The starting design is a 64-residue, three-helix minibinder that sits against a bacterial DUF1989 domain-containing protein.

Target sequence: MTTRSIEIPHASARRVELATGDRLRVATPDGAQGGDLSFPGFDQALTRNVNGWERYGRPVMAFHADPGMRLYDGEGEPVLHVVACVGAGRNDVVMPGCYRELYADGRPGCRDLIAAALGLERRELTGMLSFFVSSRATDDWYDALSASQIAPGDSLVLEALRPTAVAISACPDTEIPGWRPGALLAEVTRG

Starting binder: MFSFFEELFFFLNKEGKLKLYVAIVMIYSAKKIEKHLNEEQKEILKEEIEEAKEELKPFLKKFR

Predicted complex (target, then binder):
Amino acid sequence: MTTRSIEIPHASARRVELATGDRLRVATPDGAQGGDLSFPGFDQALTRNVNGWERYGRPVMAFHADPGMRLYDGEGEPVLHVVACVGAGRNDVVMPGCYRELYADGRPGCRDLIAAALGLERRELTGMLSFFVSSRATDDWYDALSASQIAPGDSLVLEALRPTAVAISACPDTEIPGWRPGALLAEVTRG
Amino acid sequence: MFSFFEELFFFLNKEGKLKLYVAIVMIYSAKKIEKHLNEEQKEILKEEIEEAKEELKPFLKKFR
Repeated sequence: MTTRSIEIPHASARRVELATGDRLRVATPDGAQGGDLSFPGFDQALTRNVNGWERYGRPVMAFHADPGMRLYDGEGEPVLHVVACVGAGRNDVVMPGCYRELYADGRPGCRDLIAAALGLERRELTGMLSFFVSSRATDDWYDALSASQIAPGDSLVLEALRPTAVAISACPDTEIPGWRPGALLAEVTRG
Repeated sequence: MFSFFEELFFFLNKEGKLKLYVAIVMIYSAKKIEKHLNEEQKEILKEEIEEAKEELKPFLKKFR
């Protein structure tokens, strides 16, 4: 069994390669930095649909990817398994990630950084997981996160169900209540 | 910038029609999700698709 670590500085993204069975742990050691992750072919809409069917037996969308759920590609094949979450926040599979055009100073957003790390155009991203956050929704509307319950040591553990790259960003947004510039930790465990 | 289903989601959510978004995704992805369903759930899916198509008819006529 081997474990390797990568630090992800504020306003940056890193790419890791996972083999089947590898576990990826994403953590916020200082409890103030959130972010997004994606992988090639991640299909957010299909993922919400399949997870909704699995949870409820009907076509009800599951907006959060809780432990026990999976993240799917556009062909309906499972790619990652959500193994565990530590903390009060959840993992949202609805938001597209922040992007350059939102920032007056022109800094890249999570969507820009992740797309670049994966070698994709932003439009080619069809899914994003926003960790340590949650949204609210009803049958008729969805309301984006206004704040999260992020705390030191909060983490998300994913297991690869097939080989895949994963790109992880430390969100450049400095205006989300409770967030502060910091680093994320990514740990890959094999074996 | 955004994928098709991301744009559709935000457009329909802004209109207070998230239920319609769910119906569209269900119809579009049905074939790809069947492998995750048992036989009883496949029958439920068939019924839900037909119901969703009826809900979509007024919308399609209005915007076509």

The binder's N-terminus and first helix lay F2, F9 and F10 on a patch around the target's V94, P96 and Y99, while binder E6 forms a salt bridge with target R111. The second helix runs from the target's D140 strand, past M61 and L46, to its E75 loop. The third rests against the target's W53 and P59.

All structures and binding effects here are computed, not measured, and may be mistaken. Each round makes a few swaps in the incumbent, the best binder so far.

Q: Is N13K/V22F an upgrade over the starting design?

A: Yes, it's a predicted upgrade. In helix 2, V22 touches only the target's M61, whereas F22 also reaches N49, P59 and V60, plausibly filling space that valine leaves empty. In helix 1, K13 keeps asparagine's hydrogen bond to the backbone of target Y142. The swaps share the credit, and both carry forward.

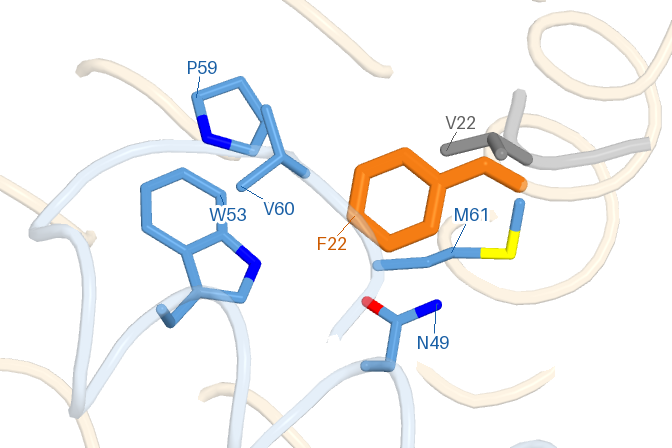
V22F, with the old side chain gray, the new one orange, and target residues including N49, P59 and M61 blue. Here and below, any dashes link polar atoms that lie close in one sampled model; the description keeps to bonds found in a majority of the models.

Q: What does F4S/I33L/I44E do to affinity?

A: It lowers predicted affinity sharply. L33 adds contact with target V50, and E44 with target P59, but the pose shifts and binder M1 loses the target's Y99, E101 and R111. Position 4 has no steady contact either way, so the cause is unclear.

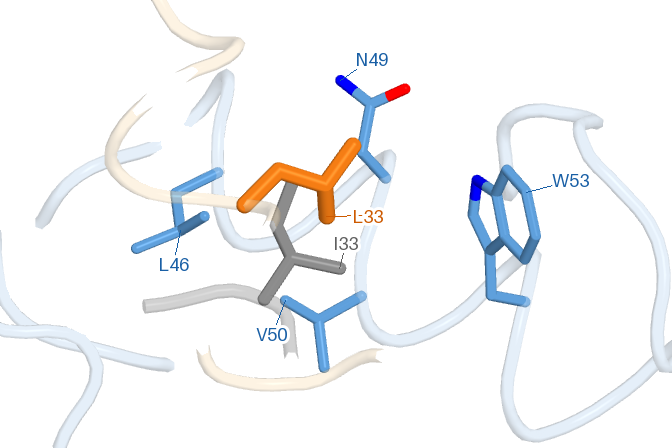
I33L beside target L46, N49, V50 and W53.

Q: Would S29E/Q41L/I44L make the binder better?

A: Probably not; it looks far worse, and no reliable bound arrangement emerges. In the incumbent, S29 grazes target L46, while Q41 and I44 lean on target W53. A charged glutamate may suit that leucine neighbor poorly.

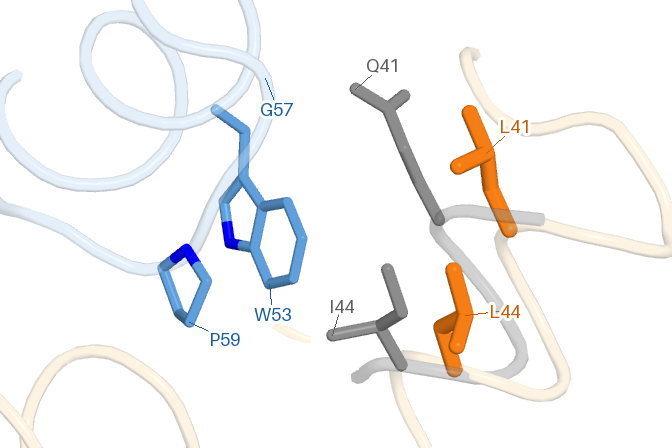
I44L and Q41L laid onto the earlier pose, near target W53, G57 and P59.

Q: Is binding impaired by E6F/Y21L/F22L?

A: Yes, severely, by prediction. The swaps remove the charge that pairs with target R111, the tyrosine that hydrogen-bonds to target R48, and the ring covering target P59 and M61. Any of these could explain why the variant finds no convincing pose.

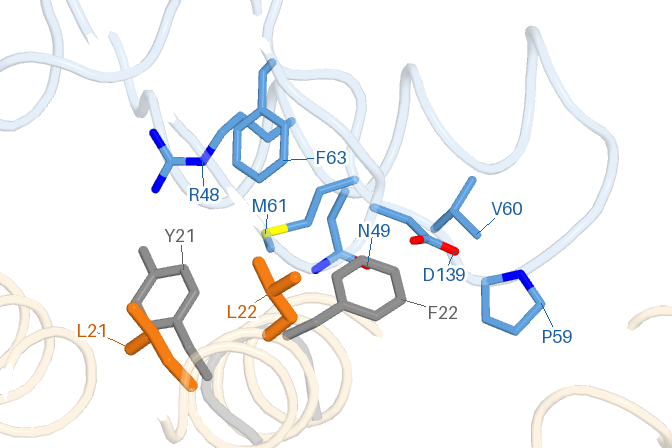
F22L and Y21L laid onto the earlier pose, near target R48, P59 and M61.

Q: Is L18I/I44V/E48Y a stronger binder than the incumbent?

A: No, it's predicted to be much weaker. All three positions keep their target partners: D140 and W141 for I18, W53 for V44, and P59 for Y48. Packing elsewhere is reshuffled, but the contacts don't explain so large a drop.

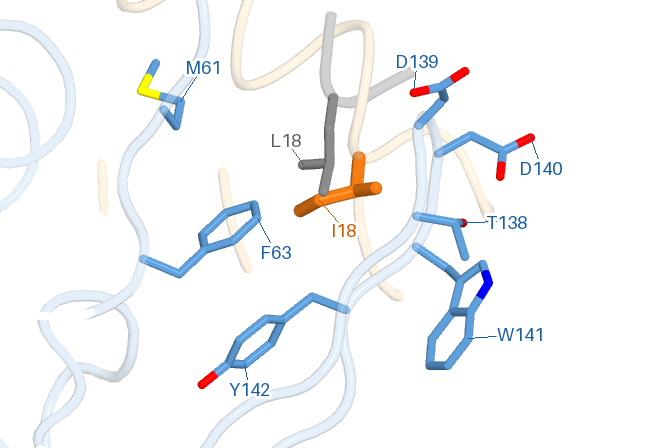
L18I beside target D140, W141 and Y142.

Q: Would K19P/K32P change how strongly the binder holds the target?

A: Yes, it's expected to bind far more weakly. P19 gives up contact with target D140, and P32 loses lysine's salt bridge to target E75 and hydrogen bond to target G74. Proline also lacks a backbone NH, so it may disturb helix 2.

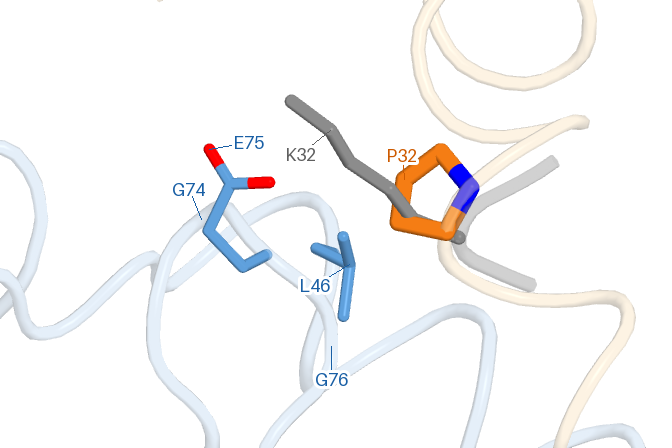
K32P beside target L46, G74 and E75.

Q: Is F22Y/K32L/E48L an upgrade over the incumbent?

A: No, it's a steep predicted downgrade, with no dependable pose. Tyrosine brings a hydroxyl to the largely nonpolar site at target P59 and M61, L32 cannot pair with target E75, and L48 replaces a glutamate resting on target P59. Their effects can't be separated.

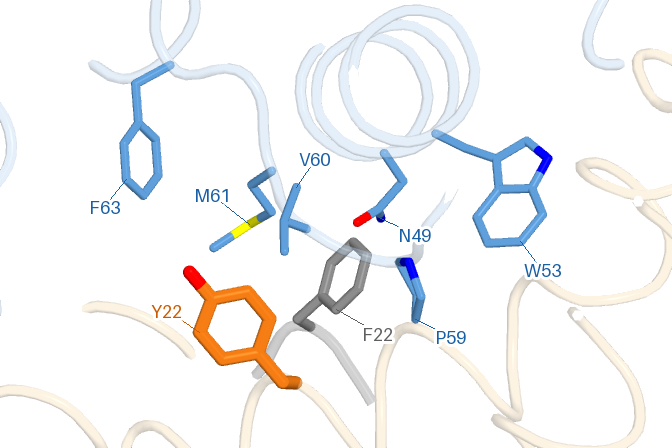
F22Y among target N49, P59, M61 and F63.

Q: What does F2V/K32S/L37V do to affinity?

A: It lowers computed affinity greatly, leaving the binder's placement uncertain. Each swap shrinks an interface side chain: F2 lies on the target's P96, Y99 and R111, K32 on its L46 and E75, and L37 on its W53. The replacements may simply fall short.

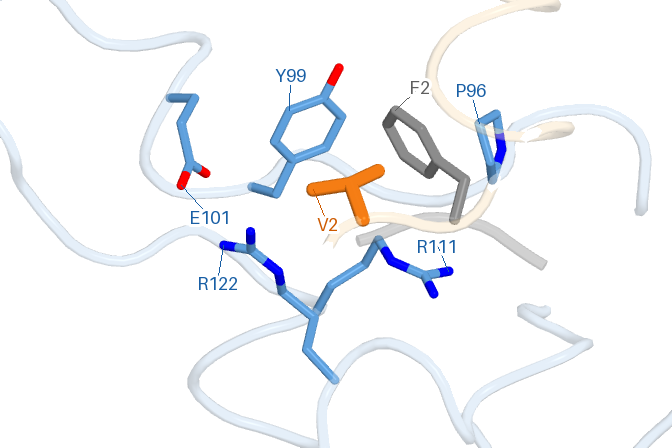
F2V near target P96, Y99 and R111.

Q: Would F2D/F9D/L18W make the binder better?

A: Probably not; it looks far worse and has no clear docking position. Aspartates replace rings lying on the target's P96 and Y99 (F2) and F63 and V94 (F9), where burying charge is likely costly. W18 may also crowd target D140 and W141.

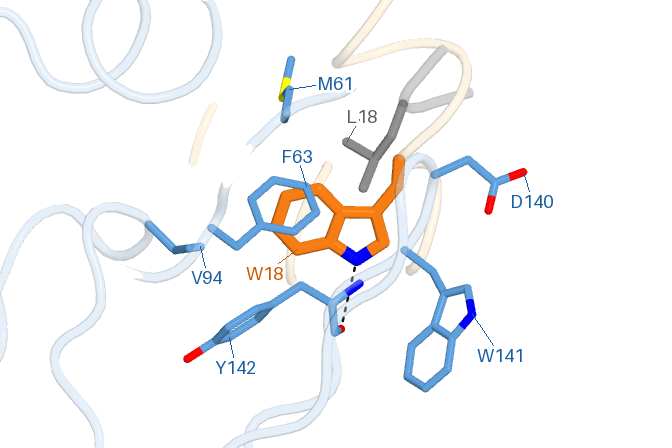
L18W near target F63, D140 and W141.

Q: Is binding impaired by F2P/L18I/L45V?

A: Yes, predicted binding suffers badly, and no trustworthy pose appears. P2 removes the ring beside target P96. I18 and V45 replace leucines on target W141 and W53, respectively, with beta-branched residues, which generally suit helices less well.

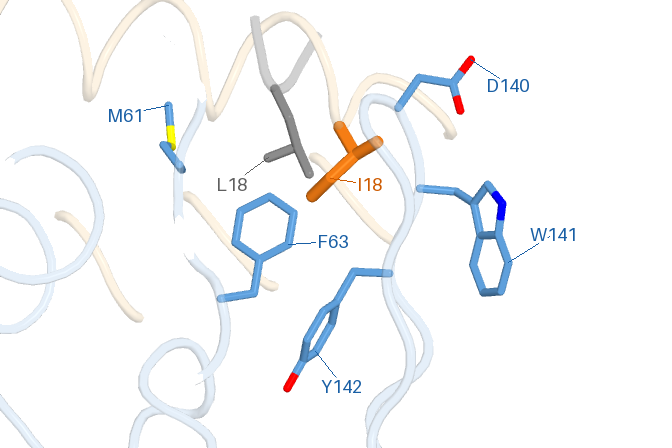
L18I with target M61, D140 and W141.

Q: Is F2Y/F22Y/E48F a stronger binder than the incumbent?

A: No, it's modelled as far weaker, without a settled pose. The rings on target P96 and M61 each gain a hydroxyl, and the glutamate on target P59 becomes aromatic. Both F22Y variants fare poorly, hinting at an unwelcome hydroxyl, though both also alter binder E48.

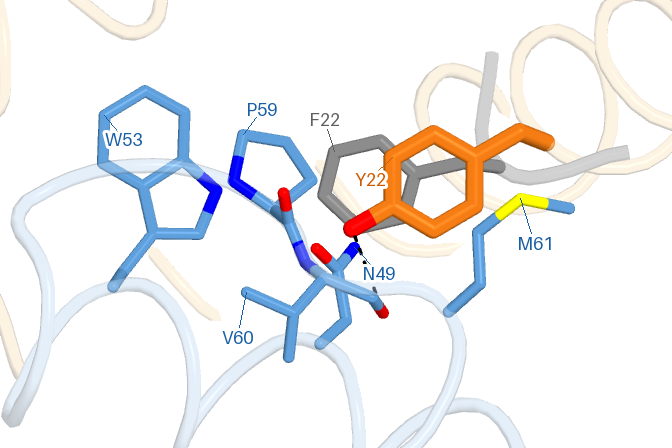
F22Y beside target N49, P59, V60 and M61.

Q: Would V25Q/Y28R/I44E change how strongly the binder holds the target?

A: Yes, it's expected to bind more strongly, and all three swaps carry forward. The local contacts don't say why: Q25 keeps target A45 but loses N49, R28 has no steadier contact than tyrosine, and E44 only brushes target W53, where isoleucine packs. The benefit may be indirect, as F10 gains target Y99 and F22 gains target R48.

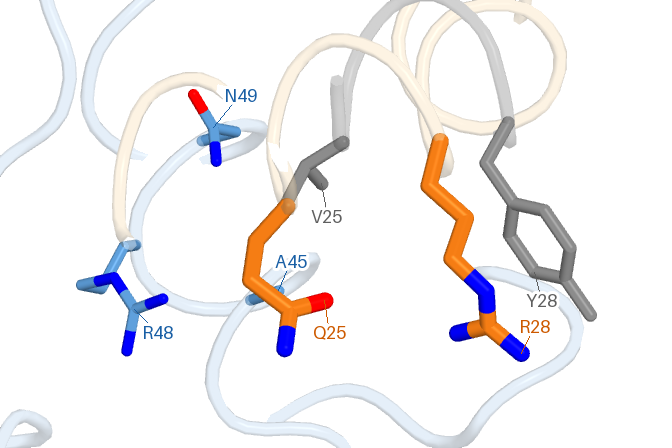
V25Q and Y28R near target A45, R48 and N49.

Q: Is M1Q/F9M/Y21R an upgrade over the incumbent?

A: No, it's a large predicted downgrade. None of the new side chains makes steady contact, the pose shifts, and E6 loses its salt bridge to target R111. M1 and Y21 only skim the target, so losing F9's ring from target V94 and P96 is the likeliest cause.

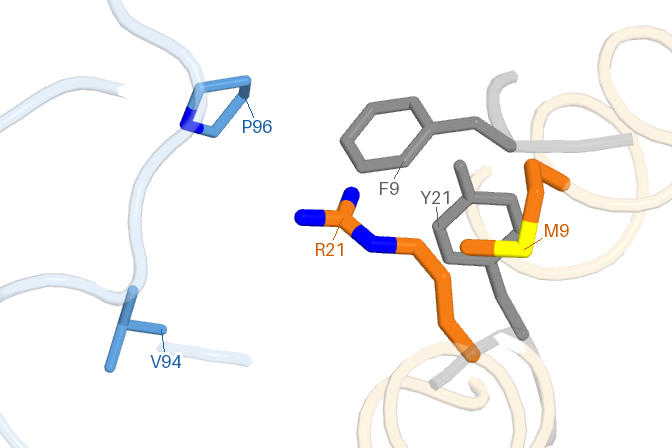
F9M and Y21R near target V94 and P96, with the old binder laid onto the new pose.

Q: What does S29V/I33L/L56V do to affinity?

A: It raises predicted affinity, making this the new incumbent. V29 touches the target's A45 as well as L46, and L33 extends from its N49 to V50 and W53. Position 56 stays off the interface. Fuller hydrophobic packing is a reasonable explanation, though I33L also appears in the poor second round, so context seems to matter.

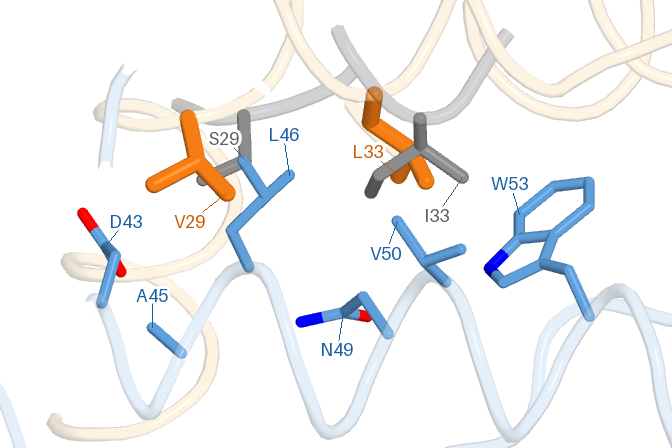
I33L and S29V against target A45, L46, V50 and W53.

Q: Would F5V/E6D/F10I make the binder better?

A: Probably not; it looks worse. V5 loses target P96 and R111. D6 keeps the salt bridge to target R111 but not R122, and I10 keeps target Y99 while losing M95, P96 and L102. Smaller side chains seem to leave this patch underfilled.

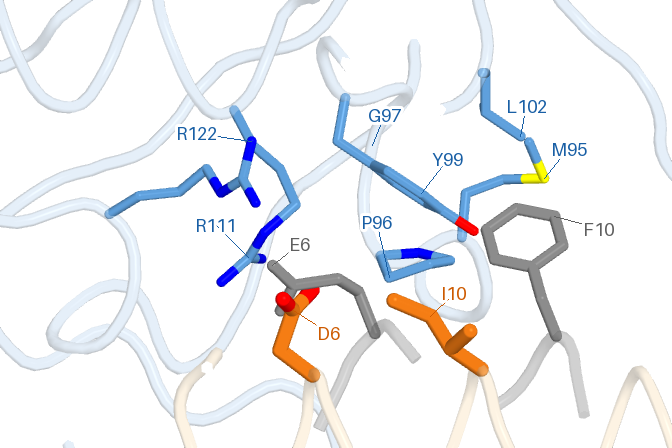
E6D and F10I near target P96, Y99, R111 and R122.

Q: Is binding impaired by F5H/L12T/K32P?

A: No, predicted binding is preserved, and the incumbent stays. H5 retains only target T126, position 12 remains out of contact, and P32 still touches target L46 and E75 without the salt bridge. That casts suspicion on K19P in the earlier proline pair, although the background differs.

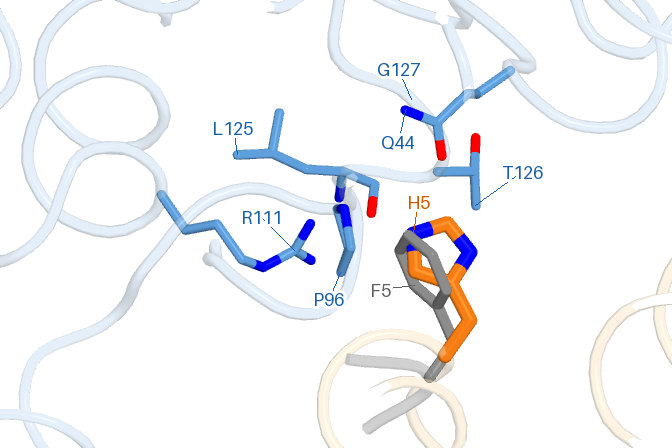
F5H near target P96, R111 and T126.

Q: Is F5P/L20I/L33I a stronger binder than the incumbent?

A: No, it's computed to be about equivalent, so the swaps are dropped. P5 loses phenylalanine's contacts, position 20 has none either way, and I33 keeps target N49 but loses V50 and W53. Apparently neither F5 nor L33 is essential here.

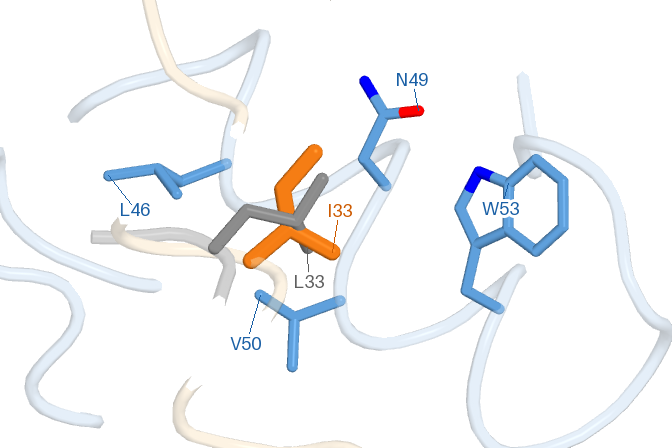
L33I beside target N49, V50 and W53.

The best design overall comes from round 14. It carries N13K/V22F/V25Q/Y28R/S29V/I33L/I44E/L56V and is predicted to bind far better than the start, with a confidently modelled interface.

Final binder: MFSFFEELFFFLKKEGKLKLYFAIQMIRVAKKLEKHLNEEQKEELKEEIEEAKEEVKPFLKKFR

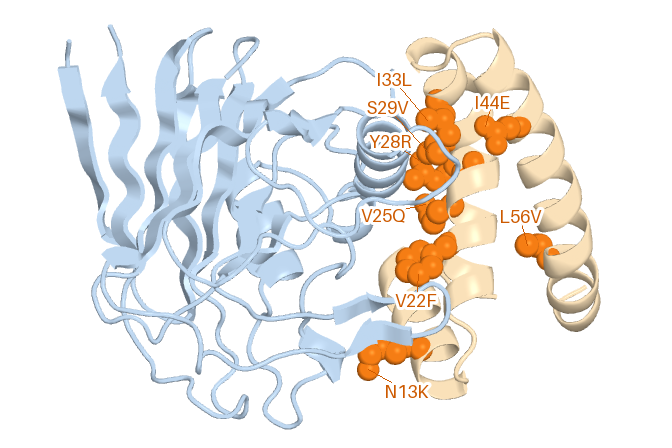
The final complex, with the target pale blue, the binder pale orange, and side chains that differ from the start as orange spheres.

Against this target, the predictions favor phenylalanines at binder positions 9 and 10 over the target's M95 and P96, with the long, acidic E6 reaching its R111 and R122. In helix 2, they favor L18 and K19 making backbone hydrogen bonds to target D140 and D139, phenylalanine at 22 against target M61 and F63, and aliphatic side chains at 29 and 33 along the target helix from A45 to W53. Binder L37, Q41, E44 and L45 gather around that tryptophan, while R28, K32 and K35 pair with target D43, E75 and E77.

Because swaps come in groups, single-position lessons are inferences. Binder positions 5 and 32 look flexible in the final design. Every variant that alters F2, Y21 or E48 fares much worse, so those merit caution. Above all, the predictions favor avoiding charged or smaller replacements for F9, F10 and F22, a hydroxyl on F22, and changes to L18 or K19.